# Design review of an antibody Fv against the BRD9 bromodomain

The binder covered a mixed surface on the bromodomain of human bromodomain-containing protein 9 (BRD9): loops bearing proline, histidine and phenylalanine rings, beside a helical face rich in lysine. All structures and binding effects described here were computed, and would need experiments to confirm them.

Target sequence: NESTPIQQLLEHFLRQLQRKDPHGFFAFPVTDAIAPGYSMIIKHPMDFGTMKDKIVANEYKSVTEFKADFKLMCDNAMTYNRPDTVYYKLAKKILHAGFKMMSKQ

Starting Fv: VH: QVQLVQSGAEVKKPGASVKVSCKASGYTDTNFNINWMRQAPGQGLEWMGWIRMNNGRTTYADKFQGRVTFTLDTSISTAYMELSRLRSDDTAVYYCARLPVLPDNPENYWGQGTLVTVSS VL: DVVMTQSPLSLPVTLGQPASISCRSSQSLLDDEDDNNLHWYLQKPGQSPQLLIYLGSNRASGVPDRFSGSGSGTDFTLKISRVEAEDVGVYYCMQDYQLPFTFGQGTKLEIK

Modelled complex:
């Protein structure tokens, strides 16, 4: 029940990042069922739920690794989706806002 | 044209459950949430939560956690809201809605509302 | 929870005259992208709510330019420059900045 200082920091960051997605577009893994051909295009999927699991499992050795996963999640959305779609536009917005937030803290 | 069509009015006794349907049509993909709101007679709007159309995941307002369940039948593009252990103060018009999520292209569509009356 | 407080709750207005509705939030609704996550809805008699203003100041599609929104952070105002008969109804402010999404109590606009 006792978390490490890095886990505590990353849980704080994740909580703040998820507040930028109140409609839950990035909360859970994307599957081929909801995104045709997704696994053929995106080789390294990522989402907030997976990031939470990795924090709990103490898989992040640094803030840099956590930030890389956040960027990966957003980049995946902008790679798979056309620029005029909800996922692309939201990913672009939260990528910028999320890095801005994390750089100030 | 996106349309949200809800099931008809219901009259229920205290302690019962009610299930309201919301059929969505006219959309090009399922990358949106169906939000549920209610409005008691003469009162304002209250958000109850949402269900994600493409995967059935849900979020509930704390006030309704444990009493409300959102479900989805993807084969007929229909979301459902079930409220259990009804009380007289659950009397309200229940709305489903697709609320805006994009800052530069807000789409907003509401169902016509479903009156649920809870009386002895 | 973010509390949204509207004033006035009842607004009788003479046809053709201006109207102004205030909405105050218990927390700032301004996000890191400088968007105010505050929206205005109009519920005309017997109808479902419809979006009027989004992100504090942007008119939704089809909304006449006599409607304007202003304010930032915690204080927001909806103005109608000249009230028409079709403007009758209840106006709600709503925030989607954080869960749970919340609405103001409503302002009932009537022609007197």
């Amino acid at each position: 029940n006792e978390s490490t200082p890095i886990q505590q920091l990353l849980e704080h960051f994740l909580r703040q990042l998820q507040r930028k997605d109140p409609h839950g577009f990035f909360a859970f893994p994307v599957t081929d069922a909801i995104a045709p051909g997704y696994s053929m295009i995106i080789k390294h999927p990522m989402d907030f739920g997976t990031m939470k699991d990795k924090i709990v499992a103490n898989e992040y050795k640094s803030v840099t690794e956590f930030k890389a996963d956040f960027k990966l999640m957003c980049d995946n959305a902008m790679t798979y989706n056309r620029p005029d779609t909800v996922y692309y536009k939201l990913a672009k917005k939260i990528l910028h806002a999320g890095f801005k937030m994390m750089s100030k803290q | 044209q996106v349309q949200l069509v809800q099931s008809g009015a219901e009259v229920k006794k205290p302690g019962a459950s009610v299930k309201v349907s919301c059929k969505a049509s006219g959309y090009t993909d399922t990358n949106f949430n169906i939000n549920w709101m209610r409005q008691a007679p003469g009162q304002g709007l209250e958000w109850m939560g949402w269900i994600r159309m493409n995967n059935g995941r849900t979020t509930y307002a704390d006030k309704f956690q444990g009493r409300v369940t959102f479900t989805l039948d993807t084969s007929i593009s229909t979301a459902y809201m079930e409220l259990s252990r009804l009380r007289s103060d659950d009397t309200a018009v229940y709305y489903c809605a697709r609320l805006p999520v994009l800052p530069d292209n807000p789409e907003n569509y509401w169902g016509q509302g479903t009156l649920v009356t809870v009386s002895s | 929870d973010v509390v949204m407080t509207q004033s006035p709750l009842s607004l009788p207005v003479t046809l053709g005259q201006p109207a102004s509705i205030s909405c105050r939030s218990s927390q700032s609704l301004l996000d890191d992208e400088d968007d105010n996550n505050l929206h205005w809805y109009l519920q005309k008699p017997g109808q479902s709510p419809q979006l009027l203003i989004y992100l504090g100041s942007n008119r939704a599609s089809g909304v006449p330019d006599r409607f304007s929104g202003s304010g930032s952070g915690t204080d927001f105002t909806l103005k109608i420059s000249r009230v028409e008969a079709e403007d009758v109804g209840v106006y709600y402010c709503m925030q989607d900045y954080q869960l749970p999404f919340t609405f103001g109590q409503g302002t009932k606009l009537e022609i007197k």

Numbering runs sequentially along each chain. Binder residues are marked heavy or light, and all others belong to the target.

At the start, heavy Trp50 and light Phe101 lay against the loop around His23, while heavy Arg52 reached Phe25 and Tyr87. On the helical face, heavy Asp104 paired with Lys89, and light Asp31 and light Asp35 with Lys93. Each variant was compared with its parent, the best design up to that point.

## 1. CDR-H1 and CDR-L1

Under heavy Thr30→Asn, light Glu33→Asp and light Asn37→Tyr, predicted affinity barely moved, and the parent stayed. Light Glu33 had rested against Lys93, His96 and Ala97 and hydrogen-bonded to the Ala97 backbone. The shorter aspartate gave up His96 and that bond but formed a salt bridge with Lys93, possibly an even trade. Light Tyr37 only grazed Lys93, and heavy position 30 made no lasting contact.

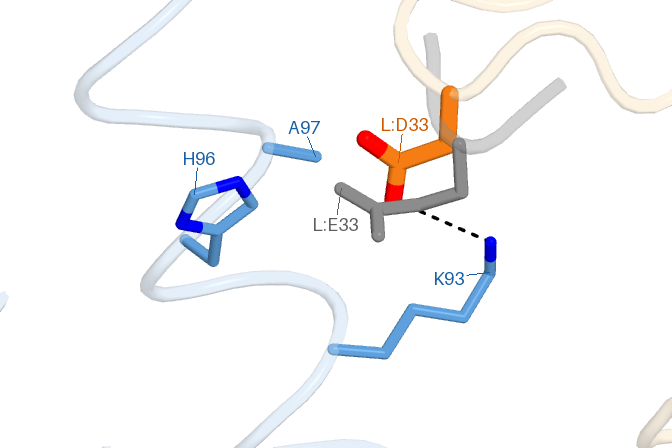
Light Glu33→Asp near Lys93, His96 and Ala97, with the old side chain gray, the new one orange and target residues blue. Each close-up shows one of several predicted models, with close polar atoms joined by dashes; only those that persist from model to model count as bonds in the text.

## 2. CDR-H2, CDR-H3 and CDR-L1

A quick pass on heavy Arg57→Gln, heavy Pro103→Lys and light Glu33→Asp: the set seemed binding-neutral in the model and was not kept. Heavy Gln57 preserved the contact with Phe28, while heavy Lys103 lost the proline's faint touch on Lys93. Light Asp33 reached only Lys93. A new hydrogen bond from light Tyr97 to Arg19 may have offset the losses.

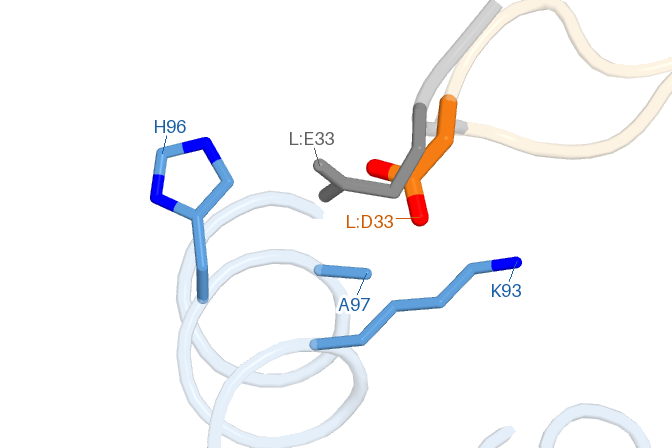
Light Glu33→Asp beside target Lys93, His96 and Ala97.

## 3. CDR-H2, CDR-L1 and CDR-L3

Owing to heavy Arg57→Val, light Asp31→Trp, light Asp32→Arg and light Leu99→Val, the modelled complex weakened, so the parent stood. The two aspartates had formed salt bridges with Lys93 and Lys20, respectively. Light Trp31 spread across a patch including Gln16, Lys20 and Ala97, and light Arg32 lay against Met101 and Lys104. Both valines kept their predecessors' contacts. Making this loop more positive beside so many lysines probably cost more than the added packing returned, though no swap was isolated.

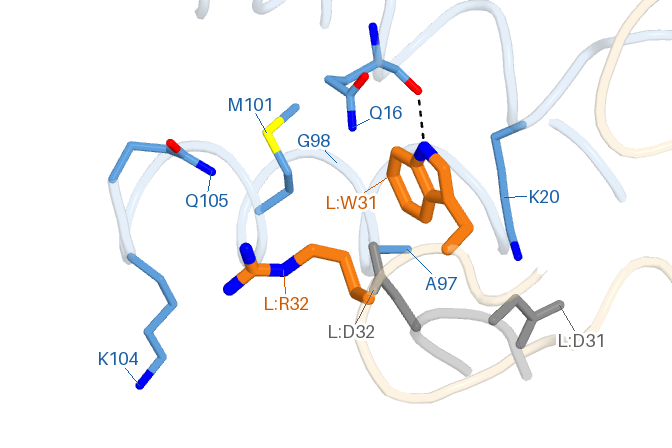
Light Asp31→Trp and light Asp32→Arg among target residues including Gln16, Lys20, Met101 and Lys104.

## 4. Position 37 in CDR-L1

Under light Asn37→Tyr alone, computed affinity stayed about level, and the swap was set aside. The asparagine had made no stable contact, whereas the longer tyrosine hydrogen-bonded to Lys93. Meanwhile heavy Leu102 left Leu90 and light Glu33 left Lys93, perhaps cancelling the gain.

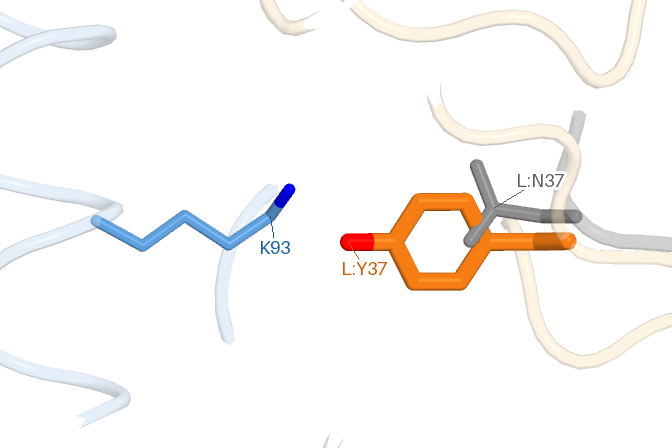
Light Asn37→Tyr beside target Lys93.

## 5. CDR-H3, CDR-L1 and CDR-L3

A first look at heavy Asn105→Phe, light Glu33→Asp and light Asp96→Leu: together they seemed to help predicted binding, and this became the parent. Heavy Phe105 settled against Thr85 and Val86, where the asparagine had held nothing. Light Asp33 kept only Lys93. Light Leu96 brushed Pro22 and His23 as the aspartate had, but may have avoided the cost of shielding a charge from water. The credit could not be divided among the three.

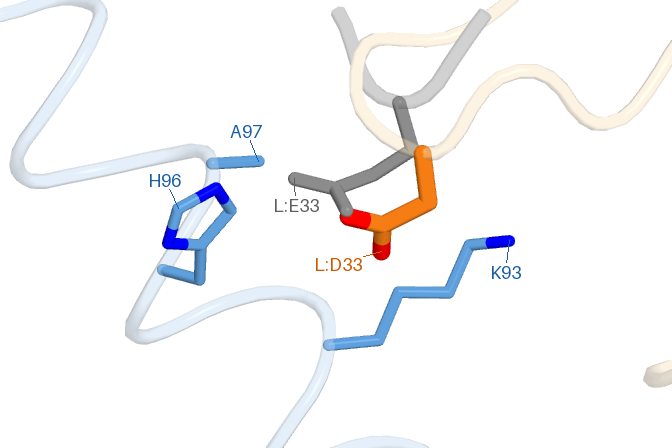
Light Glu33→Asp with target Lys93, His96 and Ala97.

## 6. Tyrosine in CDR-H3

Owing to heavy Phe105→Tyr, the complex was predicted to weaken, and phenylalanine stayed. The ring still lay on Thr85 and Val86, and its hydroxyl bonded to the Asp84 backbone, while light Asp33 lost its packing against Lys93. A hydroxyl must shed water to enter an interface, and the new bond may not have repaid that cost.

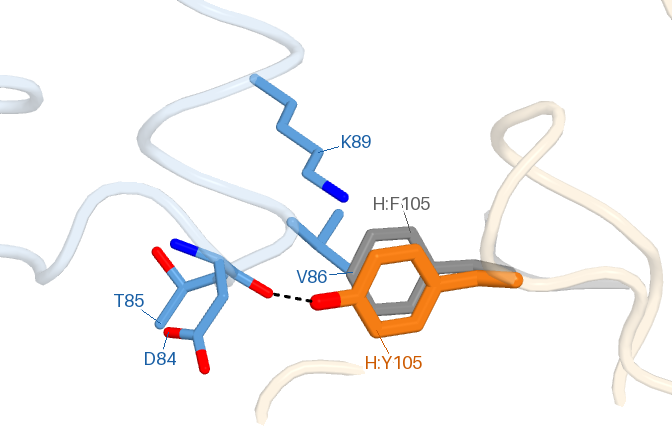
Heavy Phe105→Tyr near target Asp84, Thr85, Val86 and Lys89.

## 7. Aspartate in CDR-H3

Under heavy Phe105→Asp, expected affinity hardly changed, and the parent remained. The contacts with Thr85 and Val86 vanished. Elsewhere, heavy Arg52 exchanged its bond to Tyr87 for bonds to the His23 and Gly24 backbone, and heavy Val101 reached Leu90. Either these shifts compensated or the ring had contributed little.

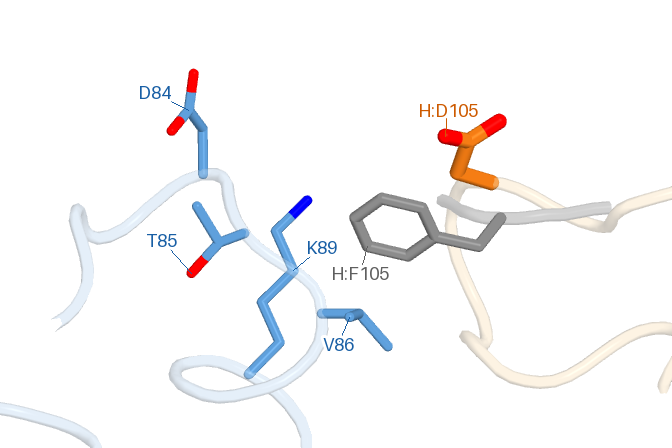
Heavy Phe105→Asp near target Asp84, Thr85, Val86 and Lys89.

## 8. Position 37 in CDR-L1 again

A second pass on light Asn37→Tyr: this time it seemed to help modelled binding, and it was carried forward. The tyrosine merely grazed Lys93, which the asparagine had not held, and light Asp32 lost its salt bridge with Lys20. These contacts did not explain the gain. The contrast with variant 4 suggested that the swap's value depended on the surrounding sequence.

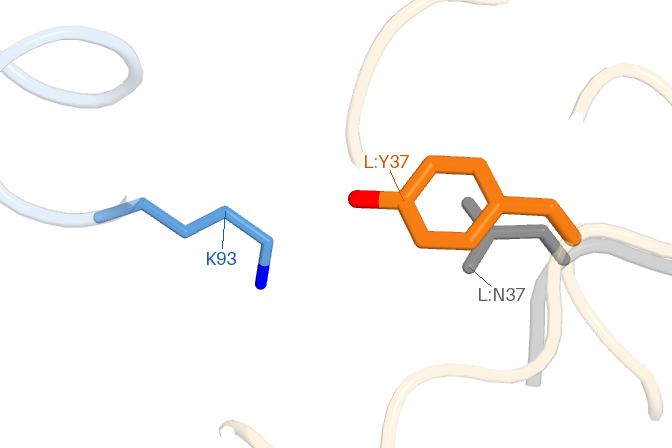
Light Asn37→Tyr with target Lys93.

## 9. CDR-H2, CDR-H3 and CDR-L3

With heavy Arg57→Gln, heavy Pro103→Lys and light Leu96→Ala, the predicted complex held about as before, and none was adopted. Heavy Gln57 stayed on Phe28, heavy Lys103 found no partner, and the small light Ala96 skimmed Pro22 but no longer His23. Light Asp31 switched from Lys93 to Arg19 and Lys20, suggesting that the acidic loop had alternative partners.

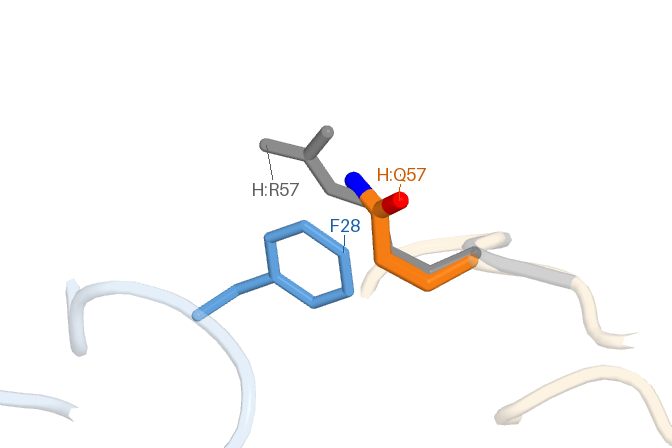
Heavy Arg57→Gln beside target Phe28.

## 10. Glutamine in CDR-H2

Under heavy Arg57→Gln alone, computed affinity was essentially unmoved, leaving the parent in place. Both side chains leaned on Phe28, so this contact apparently did not need a positive charge.

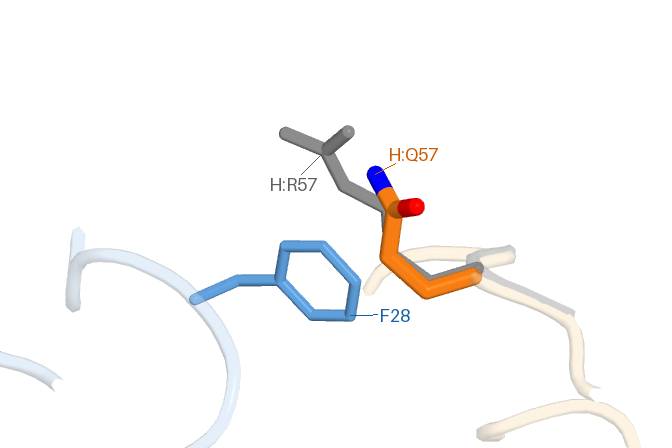
Heavy Arg57→Gln with target Phe28.

## 11. Position 30 in CDR-H1

A quick check of heavy Thr30→Asn: it seemed neutral for predicted binding and was not retained. Neither residue engaged the target steadily. Additions elsewhere, including a restored salt bridge from light Asp32 to Lys20, brought no evident benefit.

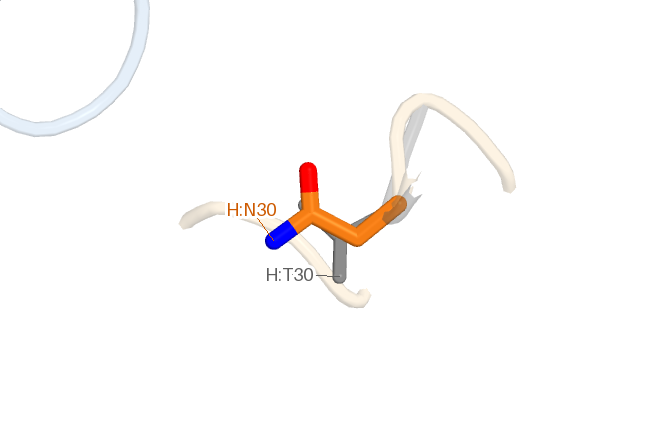
Heavy Thr30→Asn, with no target residue near enough to draw.

## 12. CDR-H3, CDR-L1 and CDR-L3

Owing to heavy Val101→Ile, heavy Phe105→Tyr, light Tyr37→Leu and light Leu96→Asp, the modelled complex weakened sharply, and the set was dropped. Heavy Ile101 added Val86 to its contacts with His23 and Phe25, heavy Tyr105 bonded to the backbone of Asp84 and Val86, and light Asp96 bonded to His23. Light Leu37 and heavy Leu102 both lost touch with Lys93. The tyrosine had already been unfavorable alone, and partly burying an aspartate may have deepened the loss despite the new hydrogen bonds.

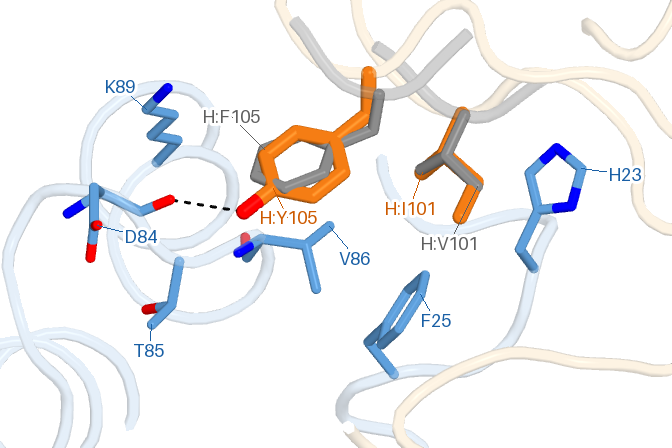
Heavy Phe105→Tyr and heavy Val101→Ile near target His23, Phe25, Asp84, Thr85, Val86 and Lys89.

## 13. Asparagine in CDR-H2

Under heavy Arg57→Asn, predicted affinity stayed roughly where it was, as did the parent. Even this short amide reached Phe28, reinforcing the impression of a tolerant position.

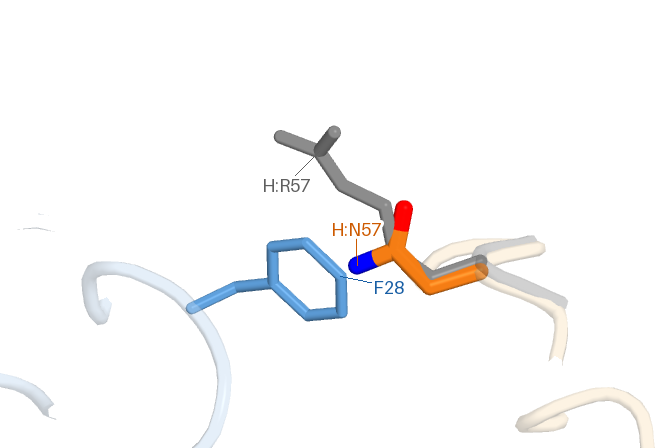
Heavy Arg57→Asn beside target Phe28.

## 14. CDR-H3, CDR-L1 and CDR-L3

A pass on heavy Pro103→Lys, heavy Phe105→Tyr, light Asp33→Glu and light Leu96→Asp: they seemed to hurt computed binding badly and were discarded. Heavy Tyr105 bonded to the backbone from Asp84 to Val86, light Glu33 regained His96 and Ala97 but lacked the Lys93 salt bridge, and light Asp96 bonded to His23. Heavy Lys103 stayed free. Heavy Val101 came off His23, and heavy Leu102 off Lys93. Variant 12 shared heavy Tyr105 and light Asp96, which cast suspicion on that pair without isolating it.

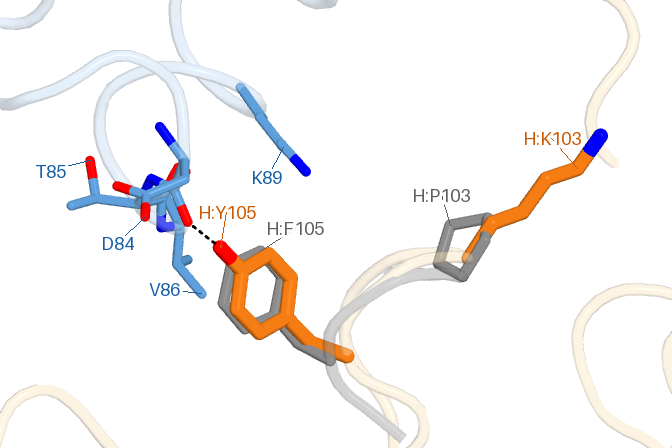
Heavy Phe105→Tyr and heavy Pro103→Lys with target Asp84, Thr85, Val86 and Lys89.

## 15. CDR-H2, CDR-H3 and CDR-L1

Owing to heavy Arg57→Gln, heavy Pro103→Lys, heavy Asn108→Asp and light Leu30→Val, the predicted complex strengthened, and all four entered the parent. Heavy Gln57 kept the Phe28 contact, and the other three positions had no lasting contact before or after, so the interface offered no explanation. The first two swaps had appeared in neutral variants, hinting that the other two, or the combination, acted indirectly through loop shape or charge.

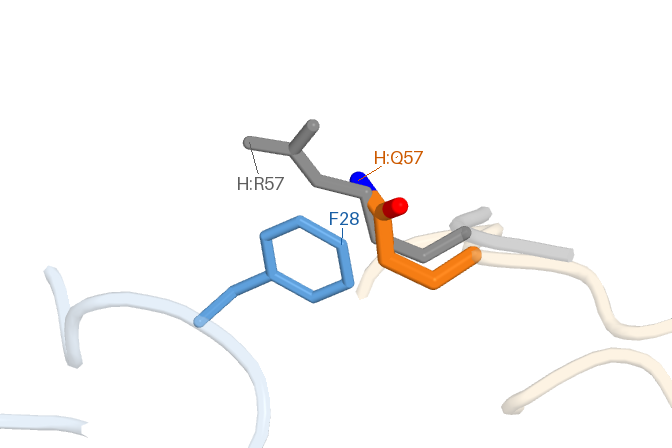
Heavy Arg57→Gln next to target Phe28.

## 16. CDR-H1, CDR-H2 and CDR-L1

Under heavy Asn33→Ser, heavy Trp50→Lys and light Tyr37→Trp, expected affinity fell steeply, and the parent was kept. The binder could not be placed reliably, so its new contacts were unknown. In the parent, heavy Asn33 had bonded to the His23 backbone, and heavy Trp50 had bonded to the Pro22 backbone while covering His23 and Gly24. Disrupting that grip was a plausible cause, although added bulk at light position 37, near Lys93, could have contributed.

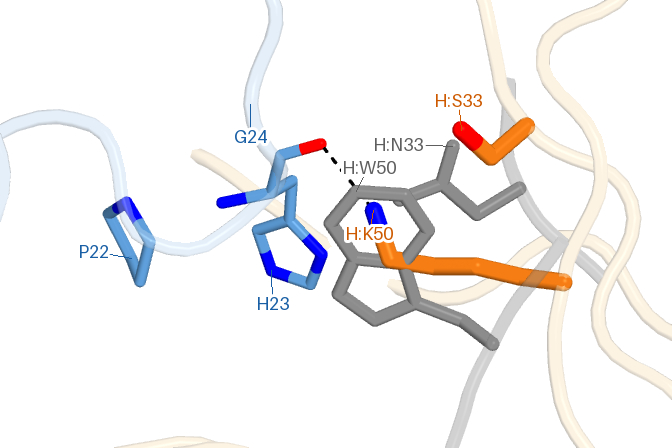
Heavy Trp50→Lys and heavy Asn33→Ser with target Pro22, His23 and Gly24.

## 17. CDR-H1, CDR-H3, CDR-L1 and CDR-L3

A quick look at heavy Asn31→Ser, heavy Val101→Ile, light Asp32→Gly and light Leu96→Val: they seemed to hurt modelled binding and were not kept. Heavy Ser31 retained Tyr87, and heavy Ile101 again added Val86. Light Gly32 traded Ala97 for a slight touch on Lys100, and light Val96 skimmed only Pro22. Heavy Trp50 lost its Pro22 backbone bond and its Gly24 contact. That shift, or a floppier and less acidic CDR-L1, may have accounted for the decline.

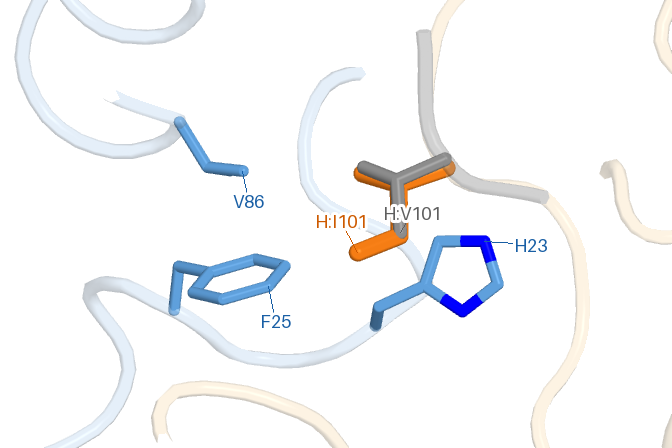
Heavy Val101→Ile near target His23, Phe25 and Val86.

## The best design and what the target favored

Variant 15 was the best overall, predicted to bind far better than the start and modelled with a confident interface. It carried heavy Arg57→Gln, Pro103→Lys, Asn105→Phe and Asn108→Asp, with light Leu30→Val, Glu33→Asp, Asn37→Tyr and Asp96→Leu.

Final Fv: VH: QVQLVQSGAEVKKPGASVKVSCKASGYTDTNFNINWMRQAPGQGLEWMGWIRMNNGQTTYADKFQGRVTFTLDTSISTAYMELSRLRSDDTAVYYCARLPVLKDFPEDYWGQGTLVTVSS VL: DVVMTQSPLSLPVTLGQPASISCRSSQSLVDDDDDNYLHWYLQKPGQSPQLLIYLGSNRASGVPDRFSGSGSGTDFTLKISRVEAEDVGVYYCMQLYQLPFTFGQGTKLEIK

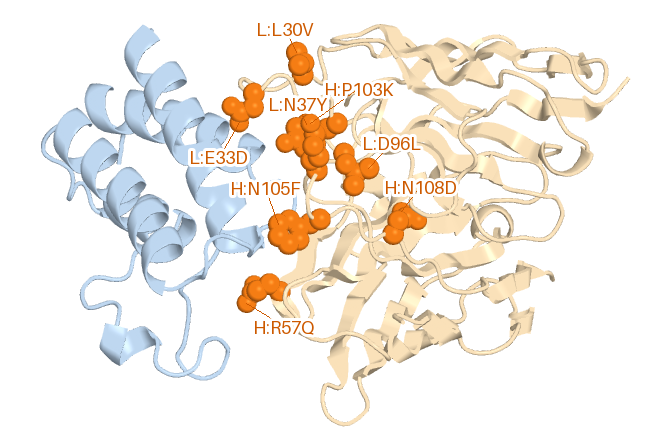
The final complex, with the target pale blue, the binder pale orange and side chains that differ from the start as orange spheres.

The predictions favored a binder that covered the Pro22 to Phe25 loop with aromatic and aliphatic side chains (heavy Trp50, heavy Val101 and light Phe101) and hydrogen-bonded to its backbone through heavy Asn33 and heavy Trp50. Heavy Arg52 and heavy Asn54 supplied polar partners for Tyr87. On the helical face, heavy Leu102 provided nonpolar packing while acids met the lysines: heavy Asp104 at Lys89, and light Asp31, Asp33 and Asp35 at Lys93. Most of these roles were read from contacts rather than single swaps.

At the margins, the predictions favored light Tyr37, though only in the later background. Heavy position 105 accepted phenylalanine or aspartate, and heavy position 57 accepted arginine, glutamine or asparagine. They argued against heavy Tyr105, especially in sets containing light Asp96, and, on the evidence of grouped swaps, against stripping acids from CDR-L1 or replacing heavy Asn33 and heavy Trp50. Extra hydrogen bonds alone were a poor guide to predicted affinity.